# Side-chain swaps in an antibody Fv against a TusA family sulfurtransferase

This site posed a problem of mixed chemistry. On a mostly helical face of a TusA family sulfurtransferase from Rhodospirillales, hydrophobic side chains lay between a basic stretch and an acidic one, so an antibody had to cover nonpolar surface while accommodating both kinds of charge. All structures and effects described here came from prediction, not measurement, and real binding may differ.

Target sequence: MGDTTVLDVKGLGCPVPILRANRAVKEMIPGDTLEILATDSDAPQDFEIFCDNTGHRYLGCEKQDDVFVIRLEIVT

Starting Fv: VH: QVQLVESGGGVVQPGRSLRLSCAASGFTISSYDMHWVRQAPGKGLEWVAIIWSDGSNKYYADSVKGRFTISRDNSKNTLHLQMNSLRAEDTAIYYCAREANFLGAFRLGNPMDVWGQGTTVTVSS VL: QSVLTQPPSVSEAPRQRVTISCSGSSSEFEDYAINWYQQFPGKAPKLLIYYDDFRYSGVSDRFSGSKSGTSASLAISGLQSEDEAYYYCAAWDKSINRAVFGGGTKLTVL

Numbering ran sequentially along each chain, not by an antibody convention. Binder residues are marked heavy or light, and unmarked residues belong to the target.

In the starting model, the light chain covered P15, V16 and L19 and set carboxylates against R20 and K26. In CDR-H3, heavy F106 lay against I18, and heavy R107 formed salt bridges with D40 and D42. Each design was built on the best so far, the incumbent, and compared with it.

## Heavy L103K / light F54L

Heavy L103 in CDR-H3 only grazed I49, while light F54 in CDR-L2 rested against N22 and T54. Swapping both was expected to weaken binding greatly, and the start remained the incumbent. No reliable pose emerged, so neither swap could be read structurally. A charge near hydrophobic surface and the loss of an aromatic face were both plausible costs.

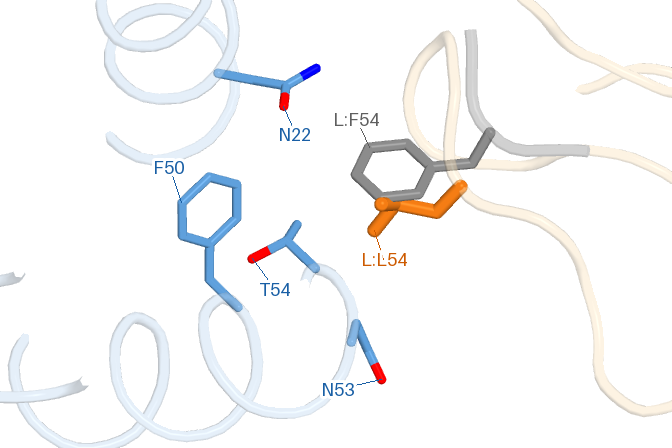
Light F54L beside N22, F50, N53 and T54, with the old side chain gray, the new one orange and target residues blue. The close-ups each come from a single predicted structure, whose polar contacts are dashed; some don't hold up in repeat predictions, and the text doesn't count them.

## Heavy L103F / heavy L108G

Both CDR-H3 leucines were marginal contacts, heavy L103 with I49 and heavy L108 with C14 and P15. Given these swaps, the binder was predicted to bind far better, and it became the incumbent.

Heavy F103 settled against I18, D46, I49 and F50, while heavy G108 made no lasting contact. The backbone of heavy G104 gained a hydrogen bond to D46, and heavy F106 left I18. The ring probably filled a hydrophobic patch that leucine had hardly reached, though glycine may also have helped the loop rearrange.

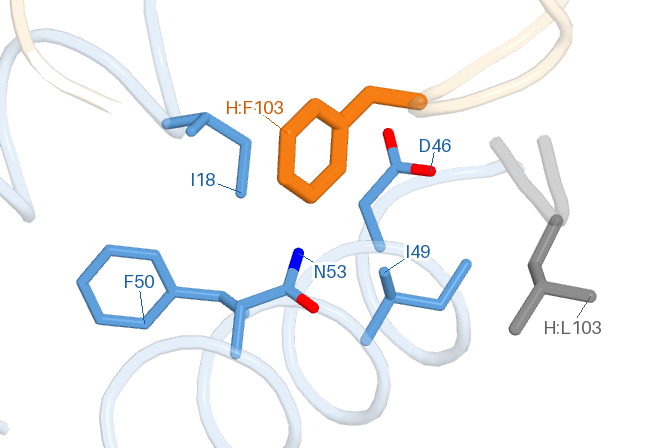
Heavy L103F near I18, D46, I49, F50 and N53, with the old binder laid onto the new pose.

## Light Y32L

Light Y32 in CDR-L1 just brushed L19. On evaluation, the leucine design had stronger predicted binding than the incumbent and replaced it. Light L32 touched L19 just as faintly, so the contacts did not explain the gain.

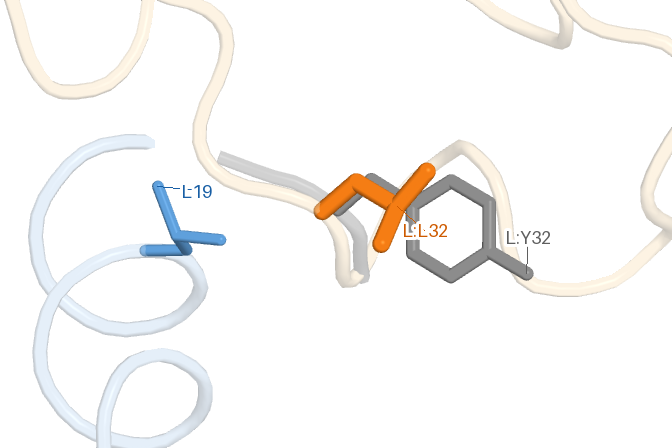
Light Y32L next to L19.

## Heavy F103L / light R98S

Heavy F103 sat against I18, D46, I49 and F50, whereas light R98 in CDR-L3 had no stable partner. The pair was expected to weaken binding sharply and was dropped.

Heavy L103 reached C14, I18 and D46 but not I49 or F50, and light S98 stayed out of contact. The heavy G104 bond to D46 disappeared, as did a contact between light F54 and N53. Leucine seemed too small to span the patch, although the light swap could have contributed.

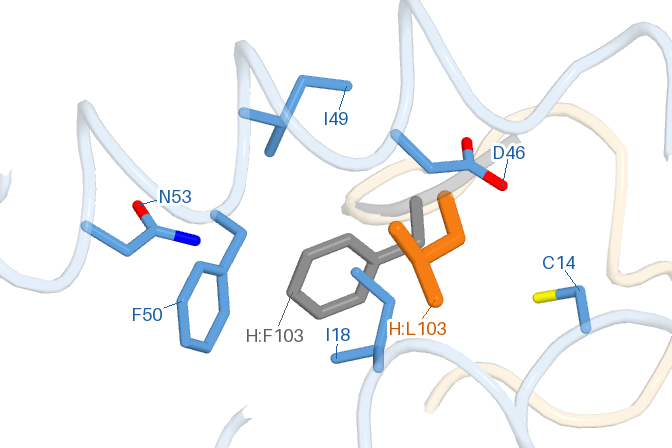
Heavy F103L among C14, I18, D46, I49, F50 and N53.

## Heavy G104R

Heavy G104 held D46 through a backbone hydrogen bond. With arginine there, the binder was predicted to bind much worse, so glycine stayed.

Heavy R104 kept that bond and also lay along Q45, hydrogen-bonding to it. Heavy A105 gained contact with D42, and heavy F106 with C14 and P15. These additions did not account for the loss; perhaps the loop needed glycine's backbone freedom.

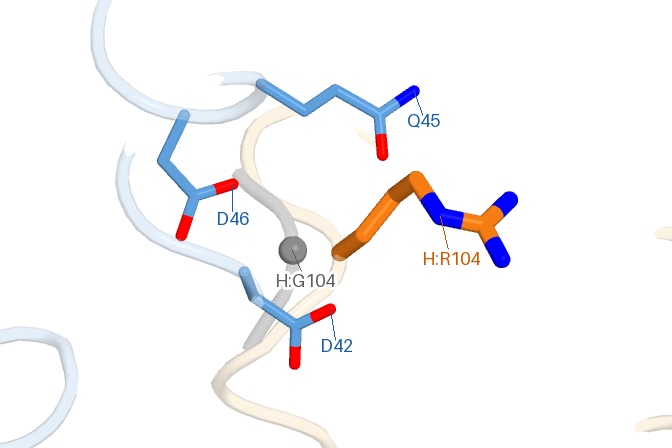
Heavy G104R with D42, Q45 and D46.

## Heavy A105S / heavy R107N

Heavy A105 grazed C14, and heavy R107 by now had no steady contact, its starting salt bridges gone. When evaluated, this design bound more strongly in the model and became the incumbent.

Heavy S105 skimmed D42, and heavy N107 remained unengaged. The contacts offered no clear reason, and neither swap could be credited alone. Small polar residues may simply have suited this part of the loop.

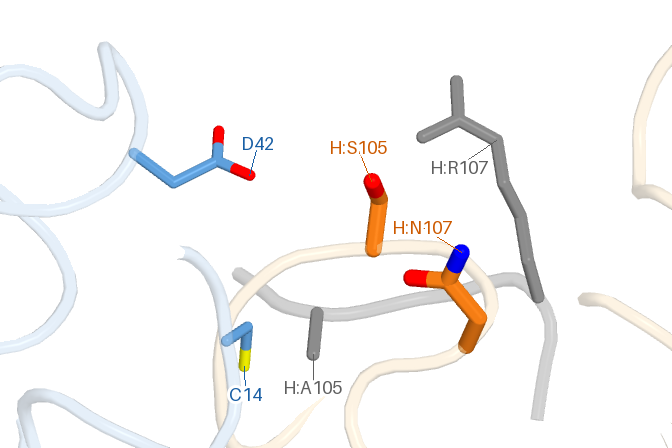
Heavy A105S / heavy R107N near C14 and D42.

## Light E30Q / light Y51L

Light E30 in CDR-L1 bonded to R23 through its backbone, and light Y51 in CDR-L2 covered P15, I18 and L19. These swaps were expected to weaken binding and were not kept.

Light Q30 preserved the backbone bond, but light L51 retained only L19, while heavy F106 picked up C14 and P15. Reduced hydrophobic coverage was a likely cost, though removing a negative charge near R23 may also have mattered.

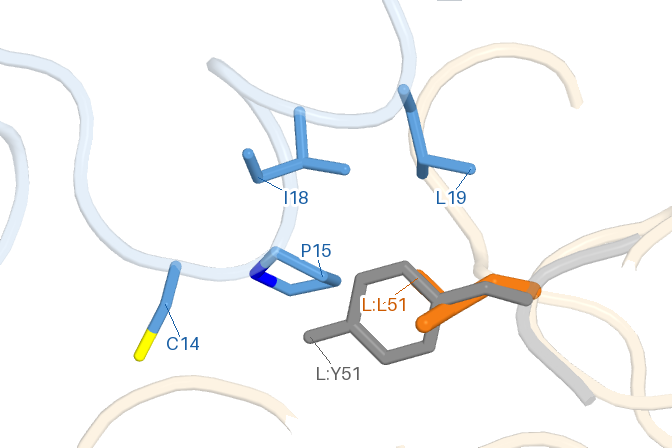
Light Y51L with C14, P15, I18 and L19.

## Heavy G104R with heavy S105 and N107 in place

In the updated loop, heavy G104 still made its backbone bond to D46. Given arginine here, the binder was predicted to bind worse, and the incumbent stood.

Heavy R104 kept the bond and leaned on D42 and Q45, while heavy S105 met C14. Even beside acidic residues, the cation formed no salt bridge that might have repaid the loss of glycine.

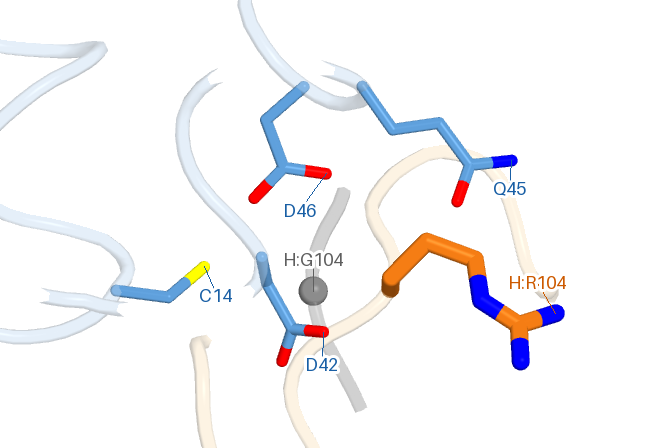
Heavy G104R beside C14, D42, Q45 and D46.

## Heavy G104E / light D31L

Heavy G104 bonded to D46, and light D31 in CDR-L1 touched V16 while forming salt bridges with R20 and R23. Evaluation gave far weaker predicted binding, and both swaps were discarded.

Heavy E104 lost the backbone bond and only brushed Q45, although heavy S105 now bonded to D46 and touched D42. Light L31 kept V16 but lost the salt bridges, and the light E30 bond to R23 went too. Either swap could have hurt, since one brought acid toward acid and the other removed the arginines' counter-charge.

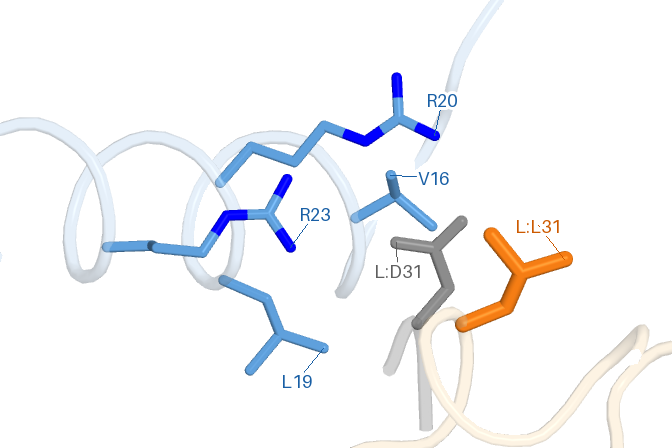
Light D31L with V16, L19, R20 and R23.

## Light D52N

Light D52 in CDR-L2 made only glancing contact with L19. Changing it to asparagine was expected to weaken binding greatly, so aspartate was retained. The model found no dependable pose, and the old contact explained little. The carboxylate may have supported the loop's shape or complemented the target's basic stretch from a distance.

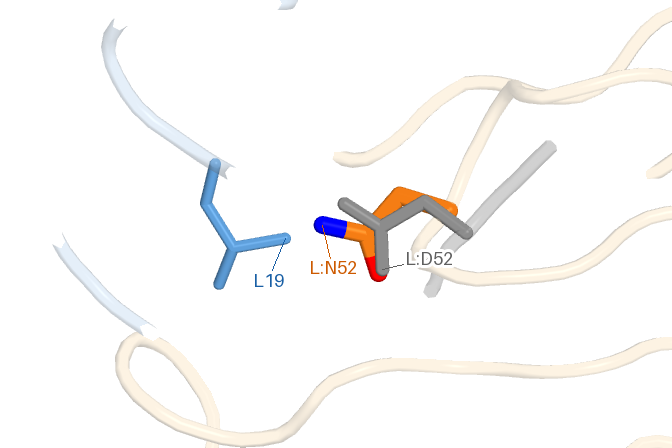
Light D52N next to L19.

## Heavy G104Q

Heavy G104 offered D46 its backbone and had no side chain to accommodate. With glutamine, the binder was predicted to bind worse, and the swap was dropped.

Heavy Q104 preserved the bond and rested on D42 and Q45, while heavy S105 reached C14. Positive, negative and neutral replacements had now all appeared in poorer designs, suggesting a need for glycine's small size or flexibility more than for any charge.

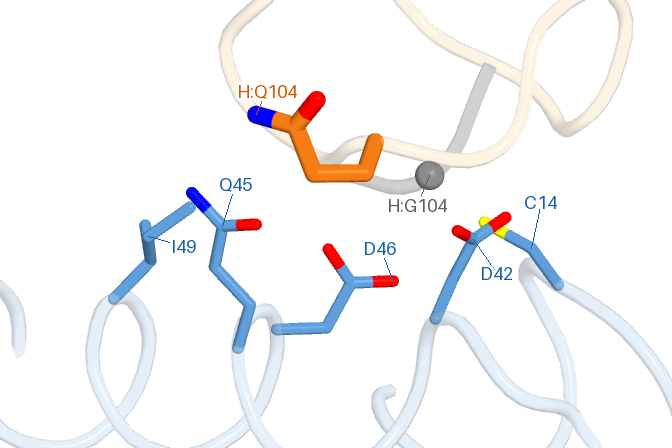
Heavy G104Q among C14, D42, Q45, D46 and I49.

## Heavy F103R

The ring of heavy F103 lay over I18, D46, I49 and F50. Evaluated alone, arginine gave far weaker computed binding and was not carried forward.

Heavy R103 merely skimmed Q45 and I49, and the heavy G104 bond to D46 was lost. This single swap showed the position's importance. A charged, flexible side chain apparently could neither fill the hydrophobic patch nor hold the adjacent backbone in place.

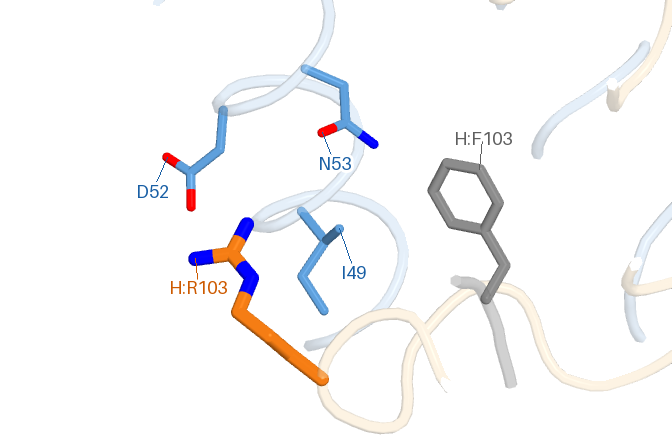
Heavy F103R near the target's I49, D52 and N53, with the old binder superposed on the new pose.

## Heavy F103R / light K94Y

Heavy F103 occupied the same patch, and light K94 in CDR-L3 hydrogen-bonded to the backbone of C14. Together, the swaps were expected to weaken binding severely, leaving the incumbent unchanged.

Heavy R103 only grazed Q45, D46 and I49, the heavy G104 bond vanished again, and light Y94 found no stable partner. Because the arginine had been so costly by itself, the tyrosine's share could not be judged.

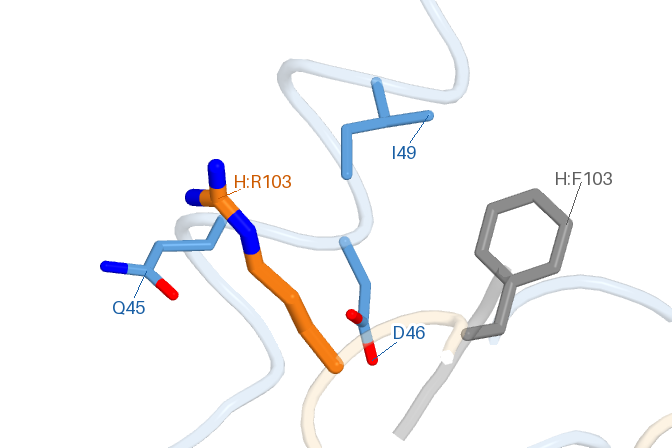
Heavy F103R near Q45, D46 and I49, with the old binder superposed on the new pose.

## Heavy N107F / light D53Q

Heavy N107 had no regular contact, while light D53 in CDR-L2 hydrogen-bonded to N22 and formed a salt bridge with K26. Given both swaps, the binder was predicted to bind far worse, and neither was kept.

Light Q53 still bonded to N22 but lost K26. Heavy F107 only brushed C14, and light Y50 gained a hydrogen bond to N53. The missing ion pair was a likely cost, as was a largely unburied ring.

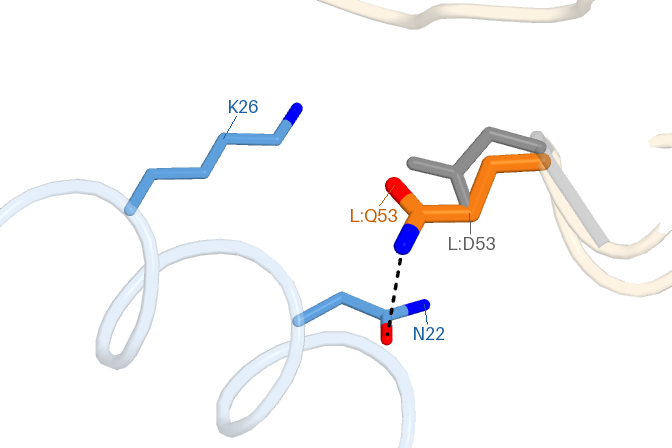
Light D53Q with N22 and K26.

## Light A33L / light Y51F

Light A33 in CDR-L1 fitted against P15 and L19, which light Y51 also covered along with I18. On evaluation, this design had much weaker predicted binding and was set aside. Its pose was too uncertain to interpret. Leucine may have crowded a space sized for alanine, or the tyrosine hydroxyl may have mattered.

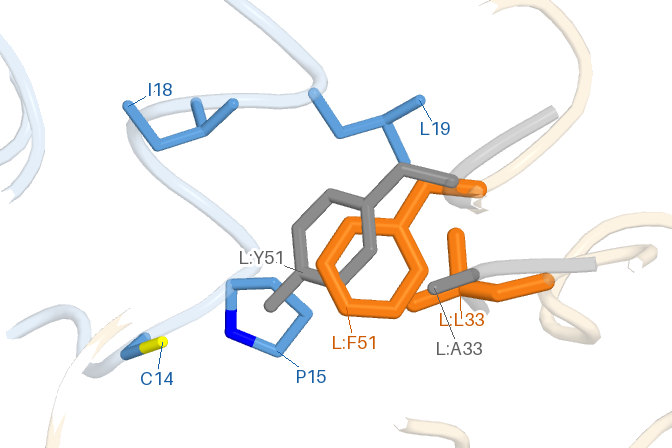
Light A33L / light Y51F beside C14, P15, I18 and L19.

## Light D31Y

Light D31 touched V16 and paired with R20 and R23. Tyrosine here was expected to weaken binding greatly, so aspartate stayed.

Light Y31 kept only V16. The light E30 bond to R23 and the light Y51 contact with L19 were lost. Light K67, a framework residue, no longer sat near the like-charged R23, but any relief was evidently insufficient. As with leucine, covering V16 did not appear to replace the salt bridges.

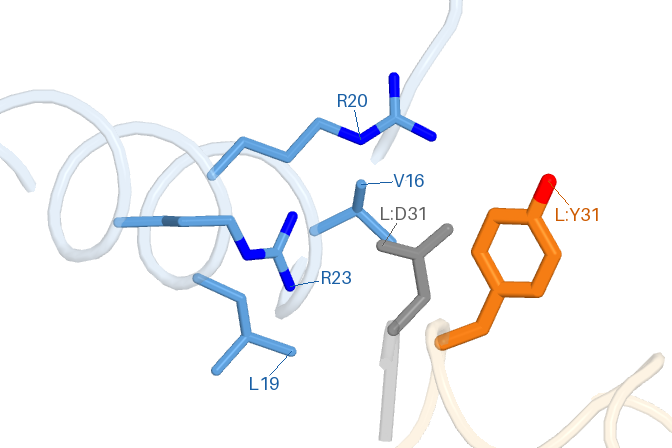
Light D31Y with V16, L19, R20 and R23.

## Heavy N107I / heavy G108F

Heavy N107 was unengaged, and heavy G108 lightly touched C14 and P15. With these swaps, the binder was predicted to bind far worse, and the incumbent held.

Heavy I107 rested against C14, while heavy F108 made no more contact than glycine had. The contacts did not explain the drop, though the added bulk may have distorted CDR-H3.

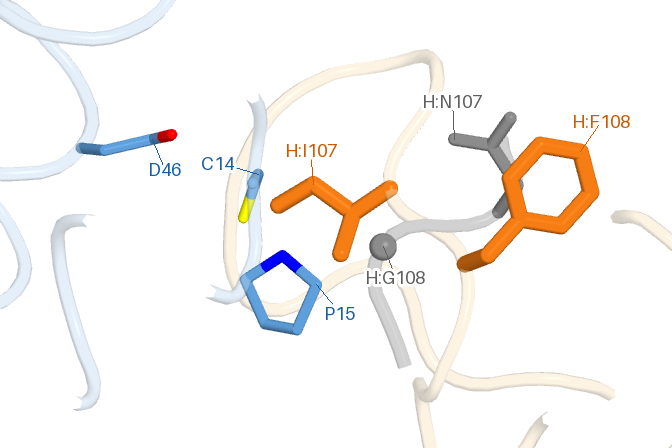
Heavy N107I / heavy G108F near C14, P15 and D46.

## The resulting design

The best design overall carried heavy L103F/A105S/R107N/L108G and light Y32L. Its interface was modelled with confidence, and its predicted binding was far better than the start's.

Final Fv: VH: QVQLVESGGGVVQPGRSLRLSCAASGFTISSYDMHWVRQAPGKGLEWVAIIWSDGSNKYYADSVKGRFTISRDNSKNTLHLQMNSLRAEDTAIYYCAREANFFGSFNGGNPMDVWGQGTTVTVSS VL: QSVLTQPPSVSEAPRQRVTISCSGSSSEFEDLAINWYQQFPGKAPKLLIYYDDFRYSGVSDRFSGSKSGTSASLAISGLQSEDEAYYYCAAWDKSINRAVFGGGTKLTVL

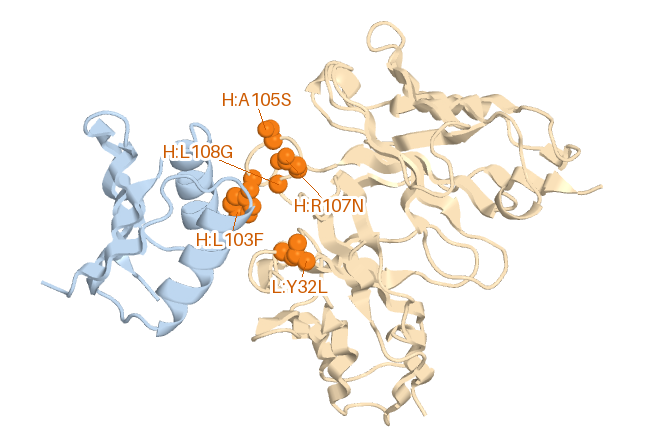
The final complex, with the target pale blue, the binder pale orange and side chains that differ from the start as orange spheres.

## What this target wanted

The predictions favored phenylalanine at heavy 103, spanning I18, I49 and F50, followed by glycine at heavy 104 with its backbone bonded to D46. The rest of that loop fared best with serine at heavy 105, asparagine at heavy 107 and glycine at heavy 108, though these were only tested in pairs.

On the light chain, they favored aspartate at 31 for R20 and R23, aspartate at 53 for N22 and K26, and aspartate at 52 and leucine at 32 for less evident reasons. Small light A33 and aromatic light Y51 covered P15 and L19, light F54 lay across N22, F50, N53 and T54, and light E30 and light K94 supplied hydrogen bonds. Of these light positions, only 31, 32 and 52 were tested singly.

The predictions disfavored charge at heavy 103, long side chains at heavy 104, hydrophobic bulk at heavy 107 and 108, and removal of the light chain's carboxylates. Extra contacts alone did not signal better predicted binding.